Side-chain choices in a minibinder for ribonuclease VapC

The target is the bacterial ribonuclease VapC.

Target sequence: MYLLDTNIISELWKLSRGKADPVFESWFRVYTDRPLHISVVTLMELERGVLAKERKDPAQGAYLREWFSTVREKFQKRTLVIDGAVAECCAGLHVPDKAPENDAWIAATALAHGLTLVTRNVKDFERLPVRLLNPFEPAT

Starting minibinder: SRMELFDEVRELRRKVAYRLASKRQIKREYERIKRELEKNPNLAVLLVLLDWFYFEVRMTGYPDNN

A model of the two together, with the target as the first chain:
Amino acid sequence: MYLLDTNIISELWKLSRGKADPVFESWFRVYTDRPLHISVVTLMELERGVLAKERKDPAQGAYLREWFSTVREKFQKRTLVIDGAVAECCAGLHVPDKAPENDAWIAATALAHGLTLVTRNVKDFERLPVRLLNPFEPAT
Amino acid sequence: SRMELFDEVRELRRKVAYRLASKRQIKREYERIKRELEKNPNLAVLLVLLDWFYFEVRMTGYPDNN
Repeated sequence: MYLLDTNIISELWKLSRGKADPVFESWFRVYTDRPLHISVVTLMELERGVLAKERKDPAQGAYLREWFSTVREKFQKRTLVIDGAVAECCAGLHVPDKAPENDAWIAATALAHGLTLVTRNVKDFERLPVRLLNPFEPAT
Repeated sequence: SRMELFDEVRELRRKVAYRLASKRQIKREYERIKRELEKNPNLAVLLVLLDWFYFEVRMTGYPDNN
């Protein structure tokens, strides 16, 4: 089972436009019917991006808002919240060394649910005890 | 199969990009593929891609009779 990092959602947007990385597209073709989840932290990061775009470019912001409303709707049952178990996992990721806050929340969500974290940025998570998959690299 | 539905979404996108079908044909294929995807809740991400692609078709003024 899989948890998608925020940058993977961005690549899915590119895929819908025919502009995604070909290696990613091949990966997604195989994994289309797997249970794919997102963290509530990813929803926050996406909403923050939409709000910023709406301030700078209202027309493009409105377009991005429509895209994001589709993401919220279709992932409604696949969005994992921060509950007590996730919070306890996250605390452990900051000891002995503090991690970047949002990355720690996402990794803790994957750990608490026994999920593999799908991300392009393996190096951001490699020190954390979470299973990782980079869909932009051929299987090694 | 799941890979066949993915390929159908990709082919629909190709037909729009290269103007290979009418707007009516695109709508009909969208609705058929959507019904198939809705049968399997694990295909929700592919459904996101399809709905979002079709939203762009509606909003960008795809020609009716080309």

All structures and binding effects described here come from computed predictions, not from measurements.

What happens when the binder takes the mutation Leu49→Val in helix 3? It ranks far better and becomes the best design so far. Valine touches the same target residues as leucine: Leu12, Leu15, Ser16 and Phe28. Around it, binder Leu46, Trp52 and Phe53 gain contacts with target Phe28, Leu12 and Ser16, respectively. The shorter side chain may let the helix settle more snugly against this largely nonpolar patch.

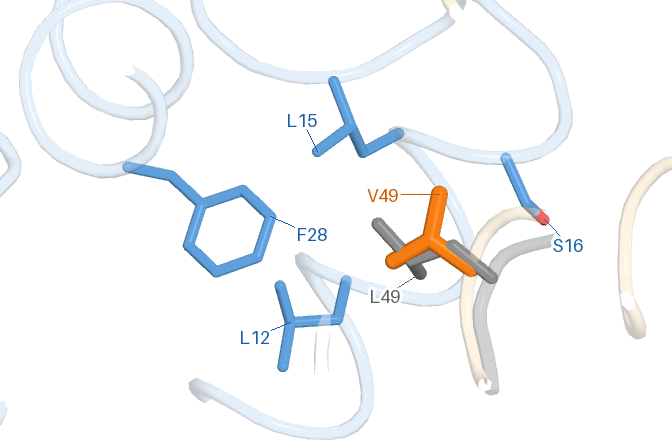
Leu49→Val, with the old side chain in gray, the new one in orange, and target Leu12, Leu15, Ser16 and Phe28 in blue. These views use one predicted model apiece and draw its polar contacts as dashes; the text goes by what most predictions agree on, which may be fewer bonds.

How does Arg10→Tyr in helix 1 fare? Predicted affinity is lower, so arginine stays. Tyrosine trades a salt bridge with target Glu25 for a hydrogen bond, touches target Leu15 and removes a positive charge near target Arg29. Binder Phe6 also loses contact with Glu25, and these losses may outweigh the relief from repulsion.

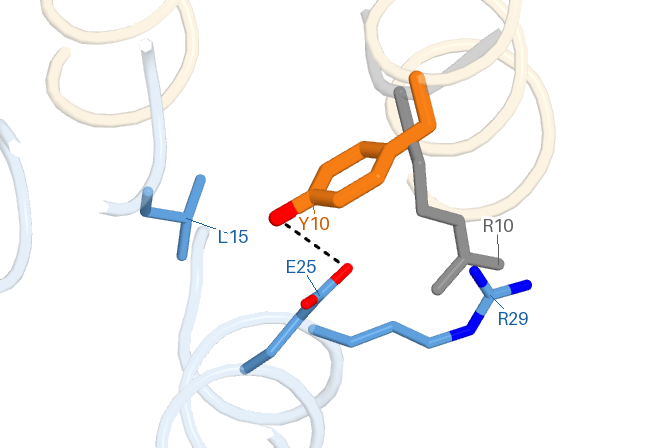
Arg10→Tyr beside target Leu15, Glu25 and Arg29.

What does Val48→Glu do in helix 3? It scores far below the best design so far and is dropped. Valine lies against target Lys74 and Phe75. With glutamate the binder adopts a different pose, in which the new side chain hydrogen-bonds to target Trp13 and forms a salt bridge with Arg17. The original site probably accommodates a carboxylate poorly, even with a lysine nearby.

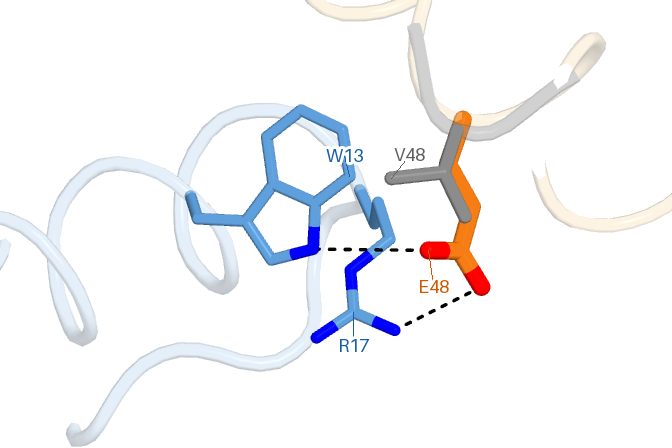
Val48→Glu near target Trp13 and Arg17, with the old binder laid onto the new pose.

What if Arg2→Val in helix 1 is combined with Leu46→Glu and Phe55→Trp in helix 3? The calculation strongly disfavors the set, and none is kept. Beforehand, binder Arg2 pairs with target Asp33, Leu46 touches target Phe28 and Thr32, and Phe55 meets target Tyr63 and Glu66. The variant cannot be placed reliably, so its contacts are unknown. A charge against the ring of Phe28 is a plausible cost, but no single mutation can be blamed.

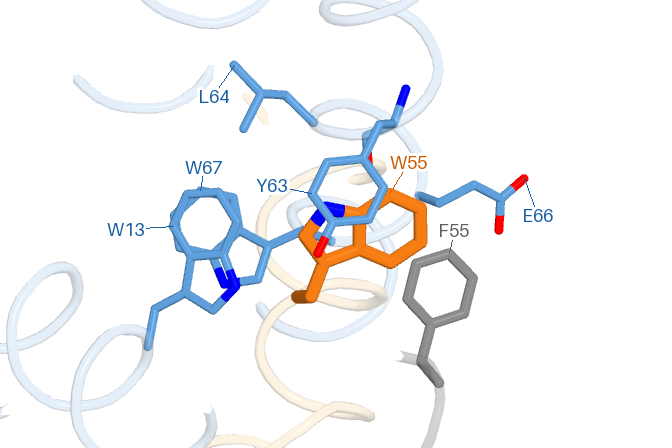
Phe55→Trp near target Tyr63, Glu66 and Trp67, with the variant laid onto the earlier design's pose.

How do Phe6→Val in helix 1, Pro41→Tyr in a loop and Trp52→Val in helix 3 act together? The variant ranks far worse and is set aside, with no dependable pose to inspect. In the best design so far, Phe6 contacts target Glu25, Phe28 and Arg29, and the Pro41 backbone hydrogen-bonds to target Arg78. Trp52 spans target Leu12, Trp13, Ser16, Trp67, Thr70 and Val71. Valine could hardly cover that surface, although this trial does not isolate its effect.

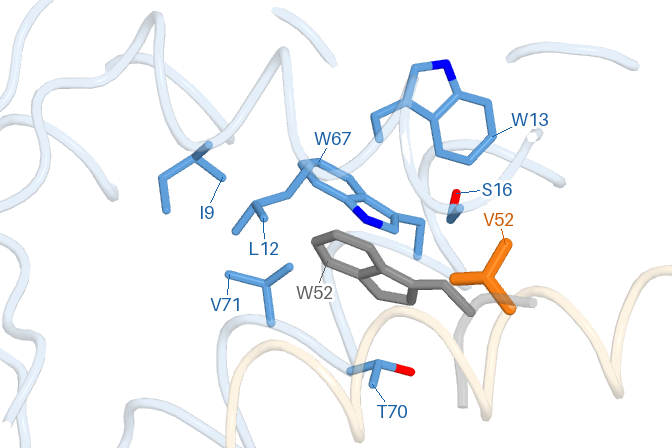
Trp52→Val among target Leu12, Trp13, Trp67 and Val71.

What follows from Val45→Glu in helix 3? Predicted affinity is about the same, and valine stays. Valine contacts target Leu12, Phe28, Leu36 and Phe75. Glutamate lies along target Phe28, Pro35 and Leu36, hydrogen-bonds to the Leu36 backbone and forms a salt bridge with Arg78. These polar partners may offset the lost nonpolar contacts and the loss of binder Arg2's salt bridge to target Asp33.

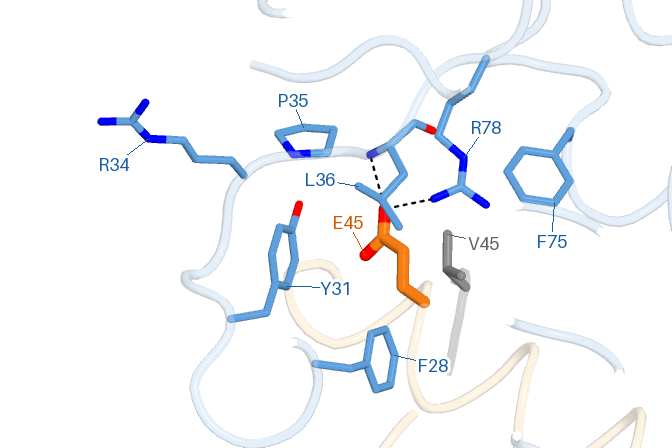
Val45→Glu with target Phe28, Pro35, Leu36, Phe75 and Arg78.

Where does Phe53→Ile in helix 3 rank? It ranks better and is carried forward. Both side chains touch target Ser16, while binder Arg13 shifts a contact from target Arg17 to Ser16. A compact aliphatic group may fit more easily than a ring, but the contacts do not clearly explain the gain.

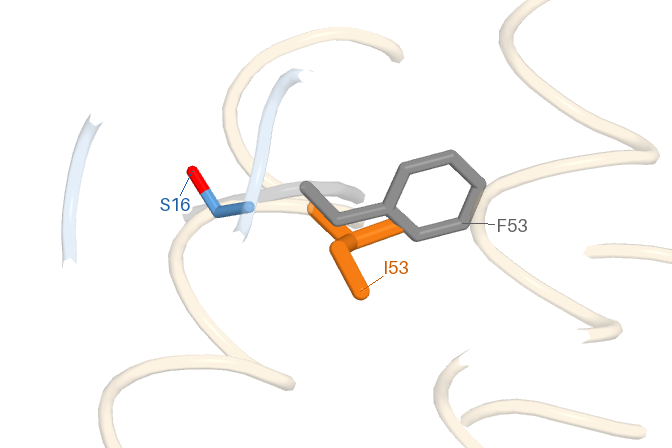
Phe53→Ile next to target Ser16.

Does Met3→Gln in helix 1 change the ranking? Hardly, and methionine stays. Either side chain rests against target Arg29, suggesting that this contact does not depend on methionine's nonpolar character.

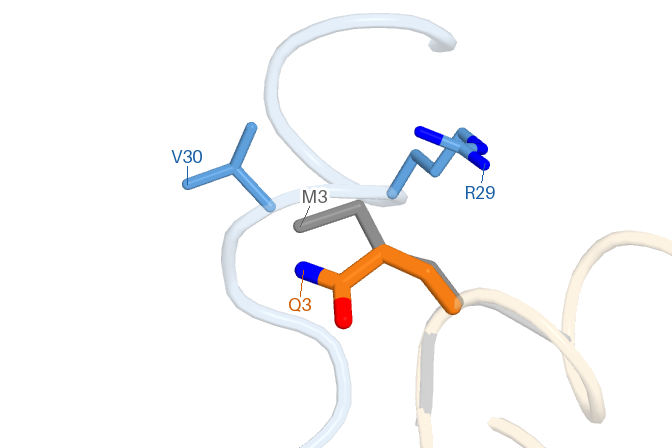
Met3→Gln beside target Arg29 and Val30.

What is the effect of Val45→Ala in helix 3? It is predicted to strengthen binding and joins the best design so far. Alanine keeps contact with target Phe28 and Phe75 but gives up Leu12 and Leu36, while binder Val48 gains target Val71. Less bulk may help the neighboring turn of helix seat itself, whereas the larger glutamate perhaps holds level through its polar bonds.

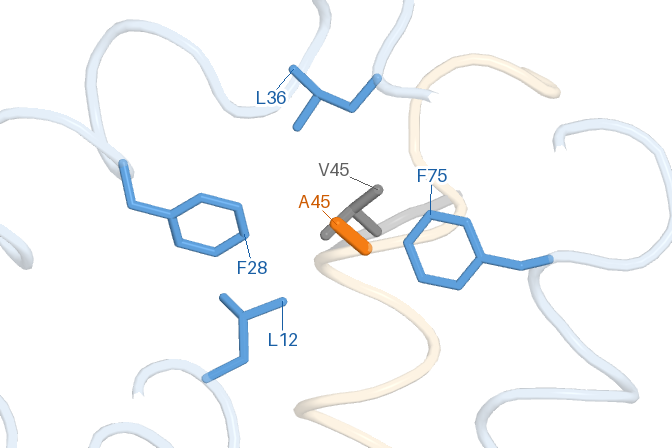
Val45→Ala among target Leu12, Phe28, Leu36 and Phe75.

How does the loop mutation Pro41→Glu compare? It scores about level and is not kept. A salt bridge to target Lys77 replaces a backbone hydrogen bond to target Arg78, apparently an even trade.

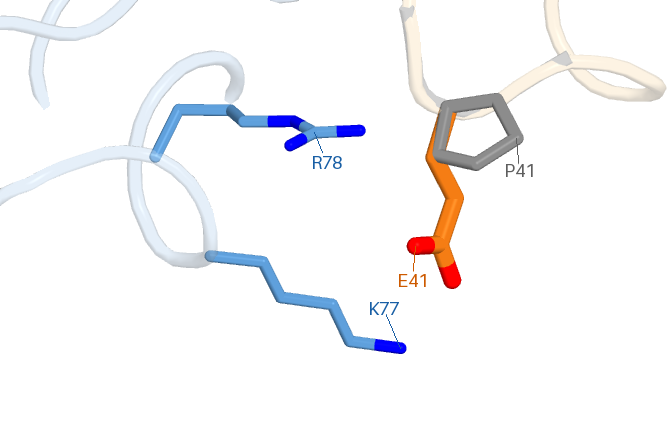
Pro41→Glu near target Lys77 and Arg78.

What about Met3→Arg in helix 1? The calculation has no clear preference, so methionine remains. Arginine keeps the contact with target Arg29 while bringing a like charge close to it. Flexible side chains and surrounding water may soften the repulsion.

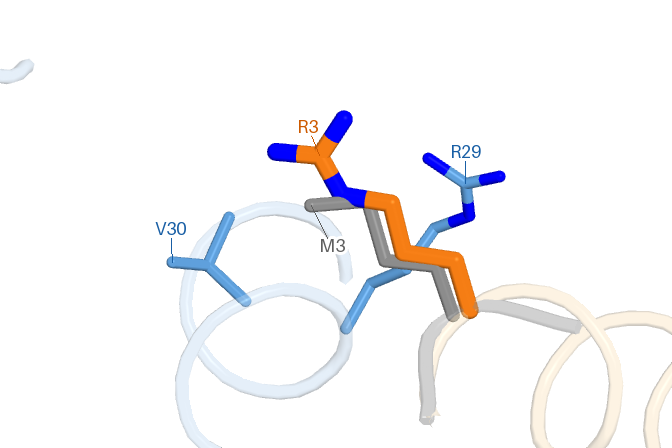
Met3→Arg beside target Arg29 and Val30.

What comes of Arg2→Ser and Phe6→Gln in helix 1 together with Phe55→Met in helix 3? The calculation favors the set, and all three are carried forward. Ser2 hydrogen-bonds to target Asp33 in place of arginine's salt bridge. Gln6 gives up the ring's contacts with target Glu25 and Phe28 but hydrogen-bonds to target Thr32 and the Arg29 backbone. Met55 stays against target Tyr63 and Glu66 and exchanges Trp13 for Trp67. An amide suits polar partners, and methionine can mold itself to aromatic rings, but the credit cannot be divided among the mutations.

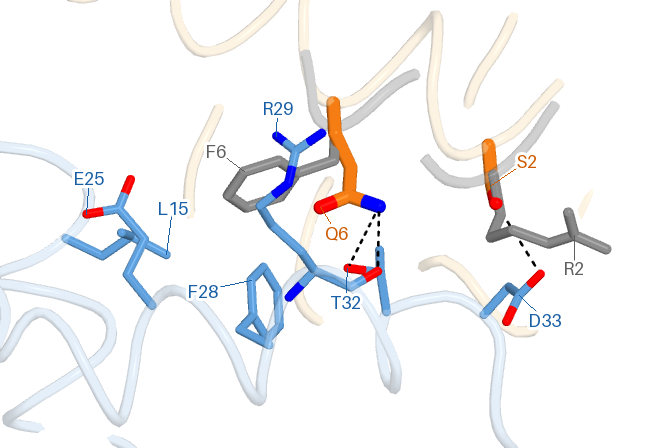
Phe6→Gln and Arg2→Ser with target Glu25, Phe28, Arg29, Thr32 and Asp33.

How does the design respond to Arg13→Gln in helix 1? Predicted affinity barely moves, and arginine stays. Arginine forms a salt bridge with target Glu25 and a hydrogen bond to the Leu15 backbone. Glutamine instead bonds to the backbone of target Arg17, so the salt bridge appears replaceable.

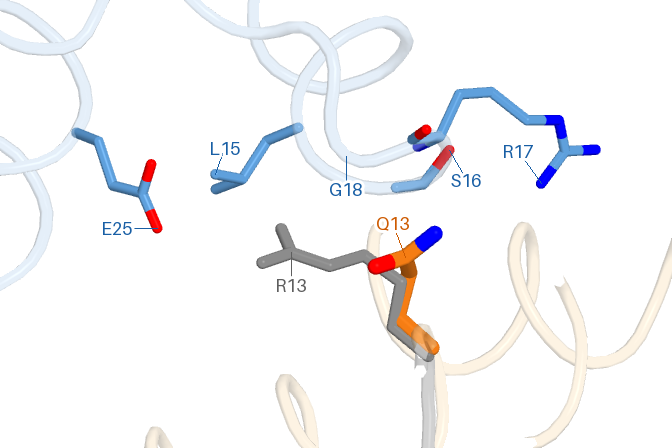
Arg13→Gln near target Leu15, Arg17 and Glu25.

What does Glu56→Asp in helix 3 bring? The variant ranks about the same and is not adopted. The shorter acid keeps the salt bridge to target Arg17 and adds a hydrogen bond to Tyr63. Either length seems able to put a negative charge within reach.

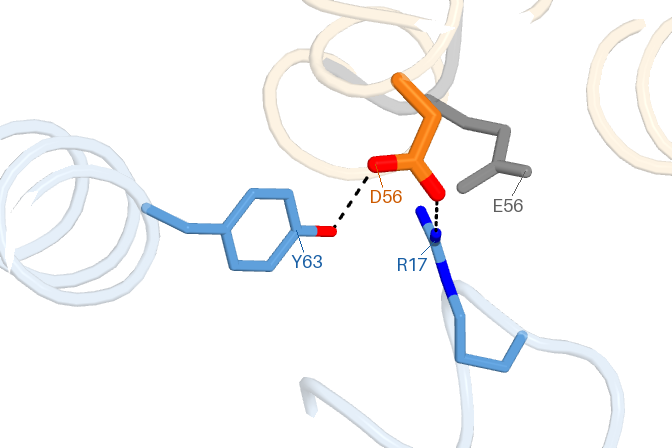
Glu56→Asp with target Arg17 and Tyr63.

Does Ser2→Ala in helix 1 matter? It makes little difference to predicted binding, and serine stays. Alanine still touches target Asp33 but loses the hydrogen bond, which suggests that this bond near the binder's end contributes little.

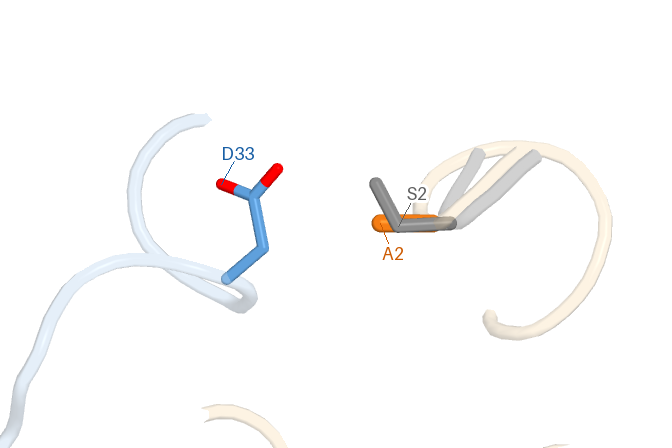
Ser2→Ala next to target Asp33.

How does Met55→His in helix 3 turn out? It is predicted to weaken binding, so methionine is retained. Histidine hydrogen-bonds to target Glu66 but loses methionine's packing against target Tyr63, Glu66 and Trp67. Binder Trp52 also loses contact with target Leu12. This aromatic patch seems better served by nonpolar coverage than by a polar bond.

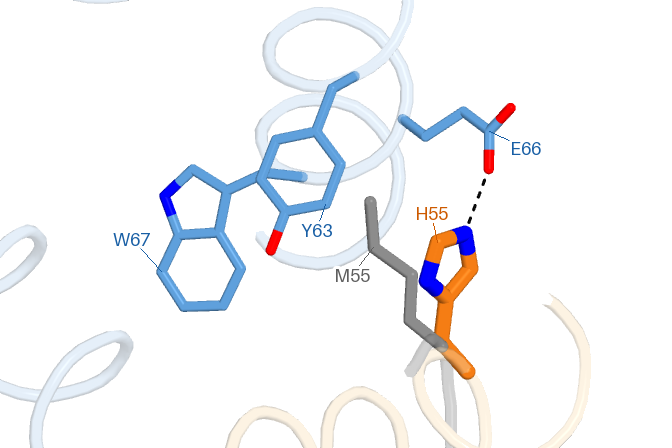
Met55→His among target Tyr63, Glu66 and Trp67.

And Met59→Leu, a turn farther along helix 3? It scores level with the best design so far, which is unchanged. Both residues lie against target Tyr63 and Glu66, as might be expected of nonpolar side chains of similar size.

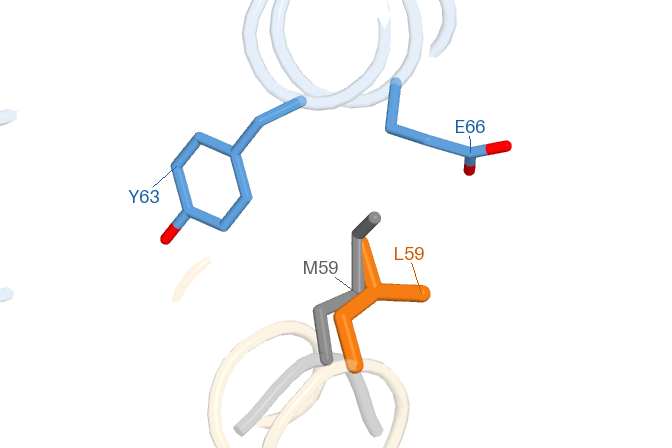
Met59→Leu beside target Tyr63 and Glu66.

What results from Leu47→Ile in helix 3? The ranking is essentially unchanged, and leucine stays. Both isomers contact target Lys74, whose flexible chain probably adapts to either shape.

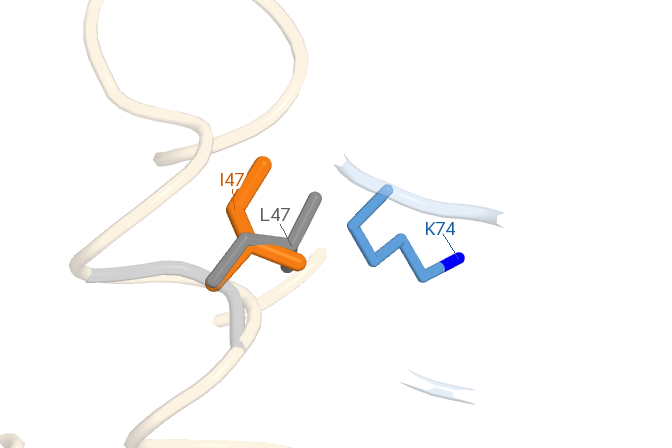
Leu47→Ile next to target Lys74.

What happens with Asp7→Val and Arg10→Met in helix 1 plus Lys34→Met in helix 2? Predicted affinity is similar, and none is kept. Val7 loses aspartate's salt bridge to target Arg29 and finds no lasting partner. The methionines remove like charges near target Arg29 and Lys74, with Met10 touching target Leu15 and Met34 touching Lys74. Binder Asp51 also loses its salt bridge to that lysine, so gains and losses may cancel.

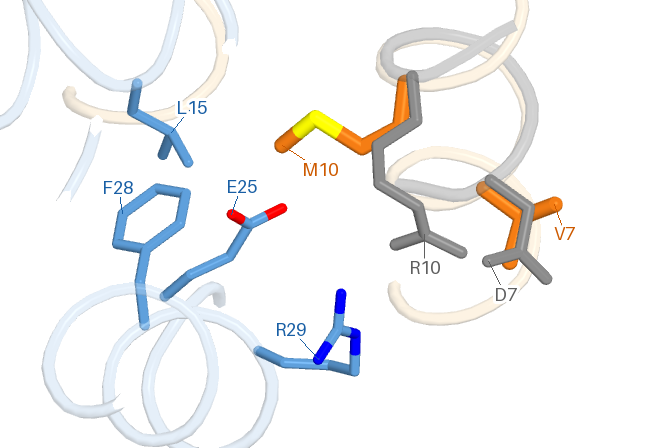
Arg10→Met and Asp7→Val with target Leu15, Glu25, Phe28 and Arg29.

The best design overall carries Arg2→Ser, Phe6→Gln, Val45→Ala, Leu49→Val, Phe53→Ile and Phe55→Met. It ranks far better than the start, and its interface is predicted with confidence.

Final sequence: SSMELQDEVRELRRKVAYRLASKRQIKREYERIKRELEKNPNLAALLVVLDWIYMEVRMTGYPDNN

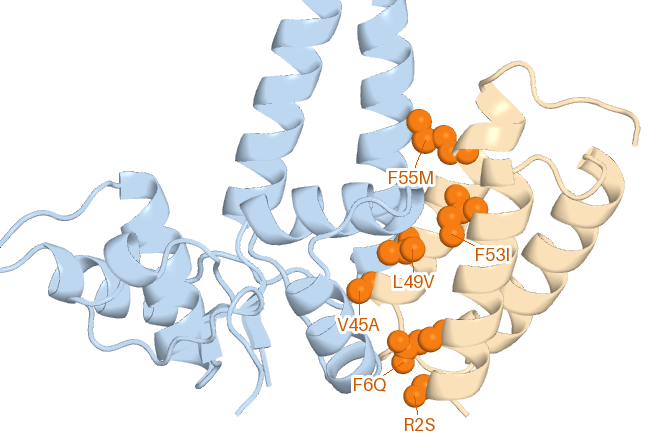
The final complex, with the target in pale blue, the binder in pale orange and side chains that differ from the start as orange spheres.

Against VapC, the predictions favor a binder whose helix 3 carries the interface with mostly compact, nonpolar side chains. Binder Ala45 meets target Phe28, Val49 meets target Leu12 and Ser16, and Ile53 meets Ser16, each ranking above a larger nonpolar residue. Binder Val48 sits against target Val71, Lys74 and Phe75, and Met55 covers target Tyr63 and Trp67. The large exception is binder Trp52, which spans the surface around target Trp13 and Trp67 and looks worth keeping, though it is never changed alone.

Around this core, the favored design pairs binder Gln6 with target Thr32, and binder Asp7, Asp51 and Glu56 with target Arg29, Lys74 and Arg17, respectively. Binder positions 2, 3, 13, 41, 47, 56 and 59 tolerate the single mutations tried. The predictions argue against glutamate at 48, tyrosine at 10 and histidine at 55. Less certainly, since the evidence comes from combined mutations, they also discourage a charge at 46 and a small side chain at 52.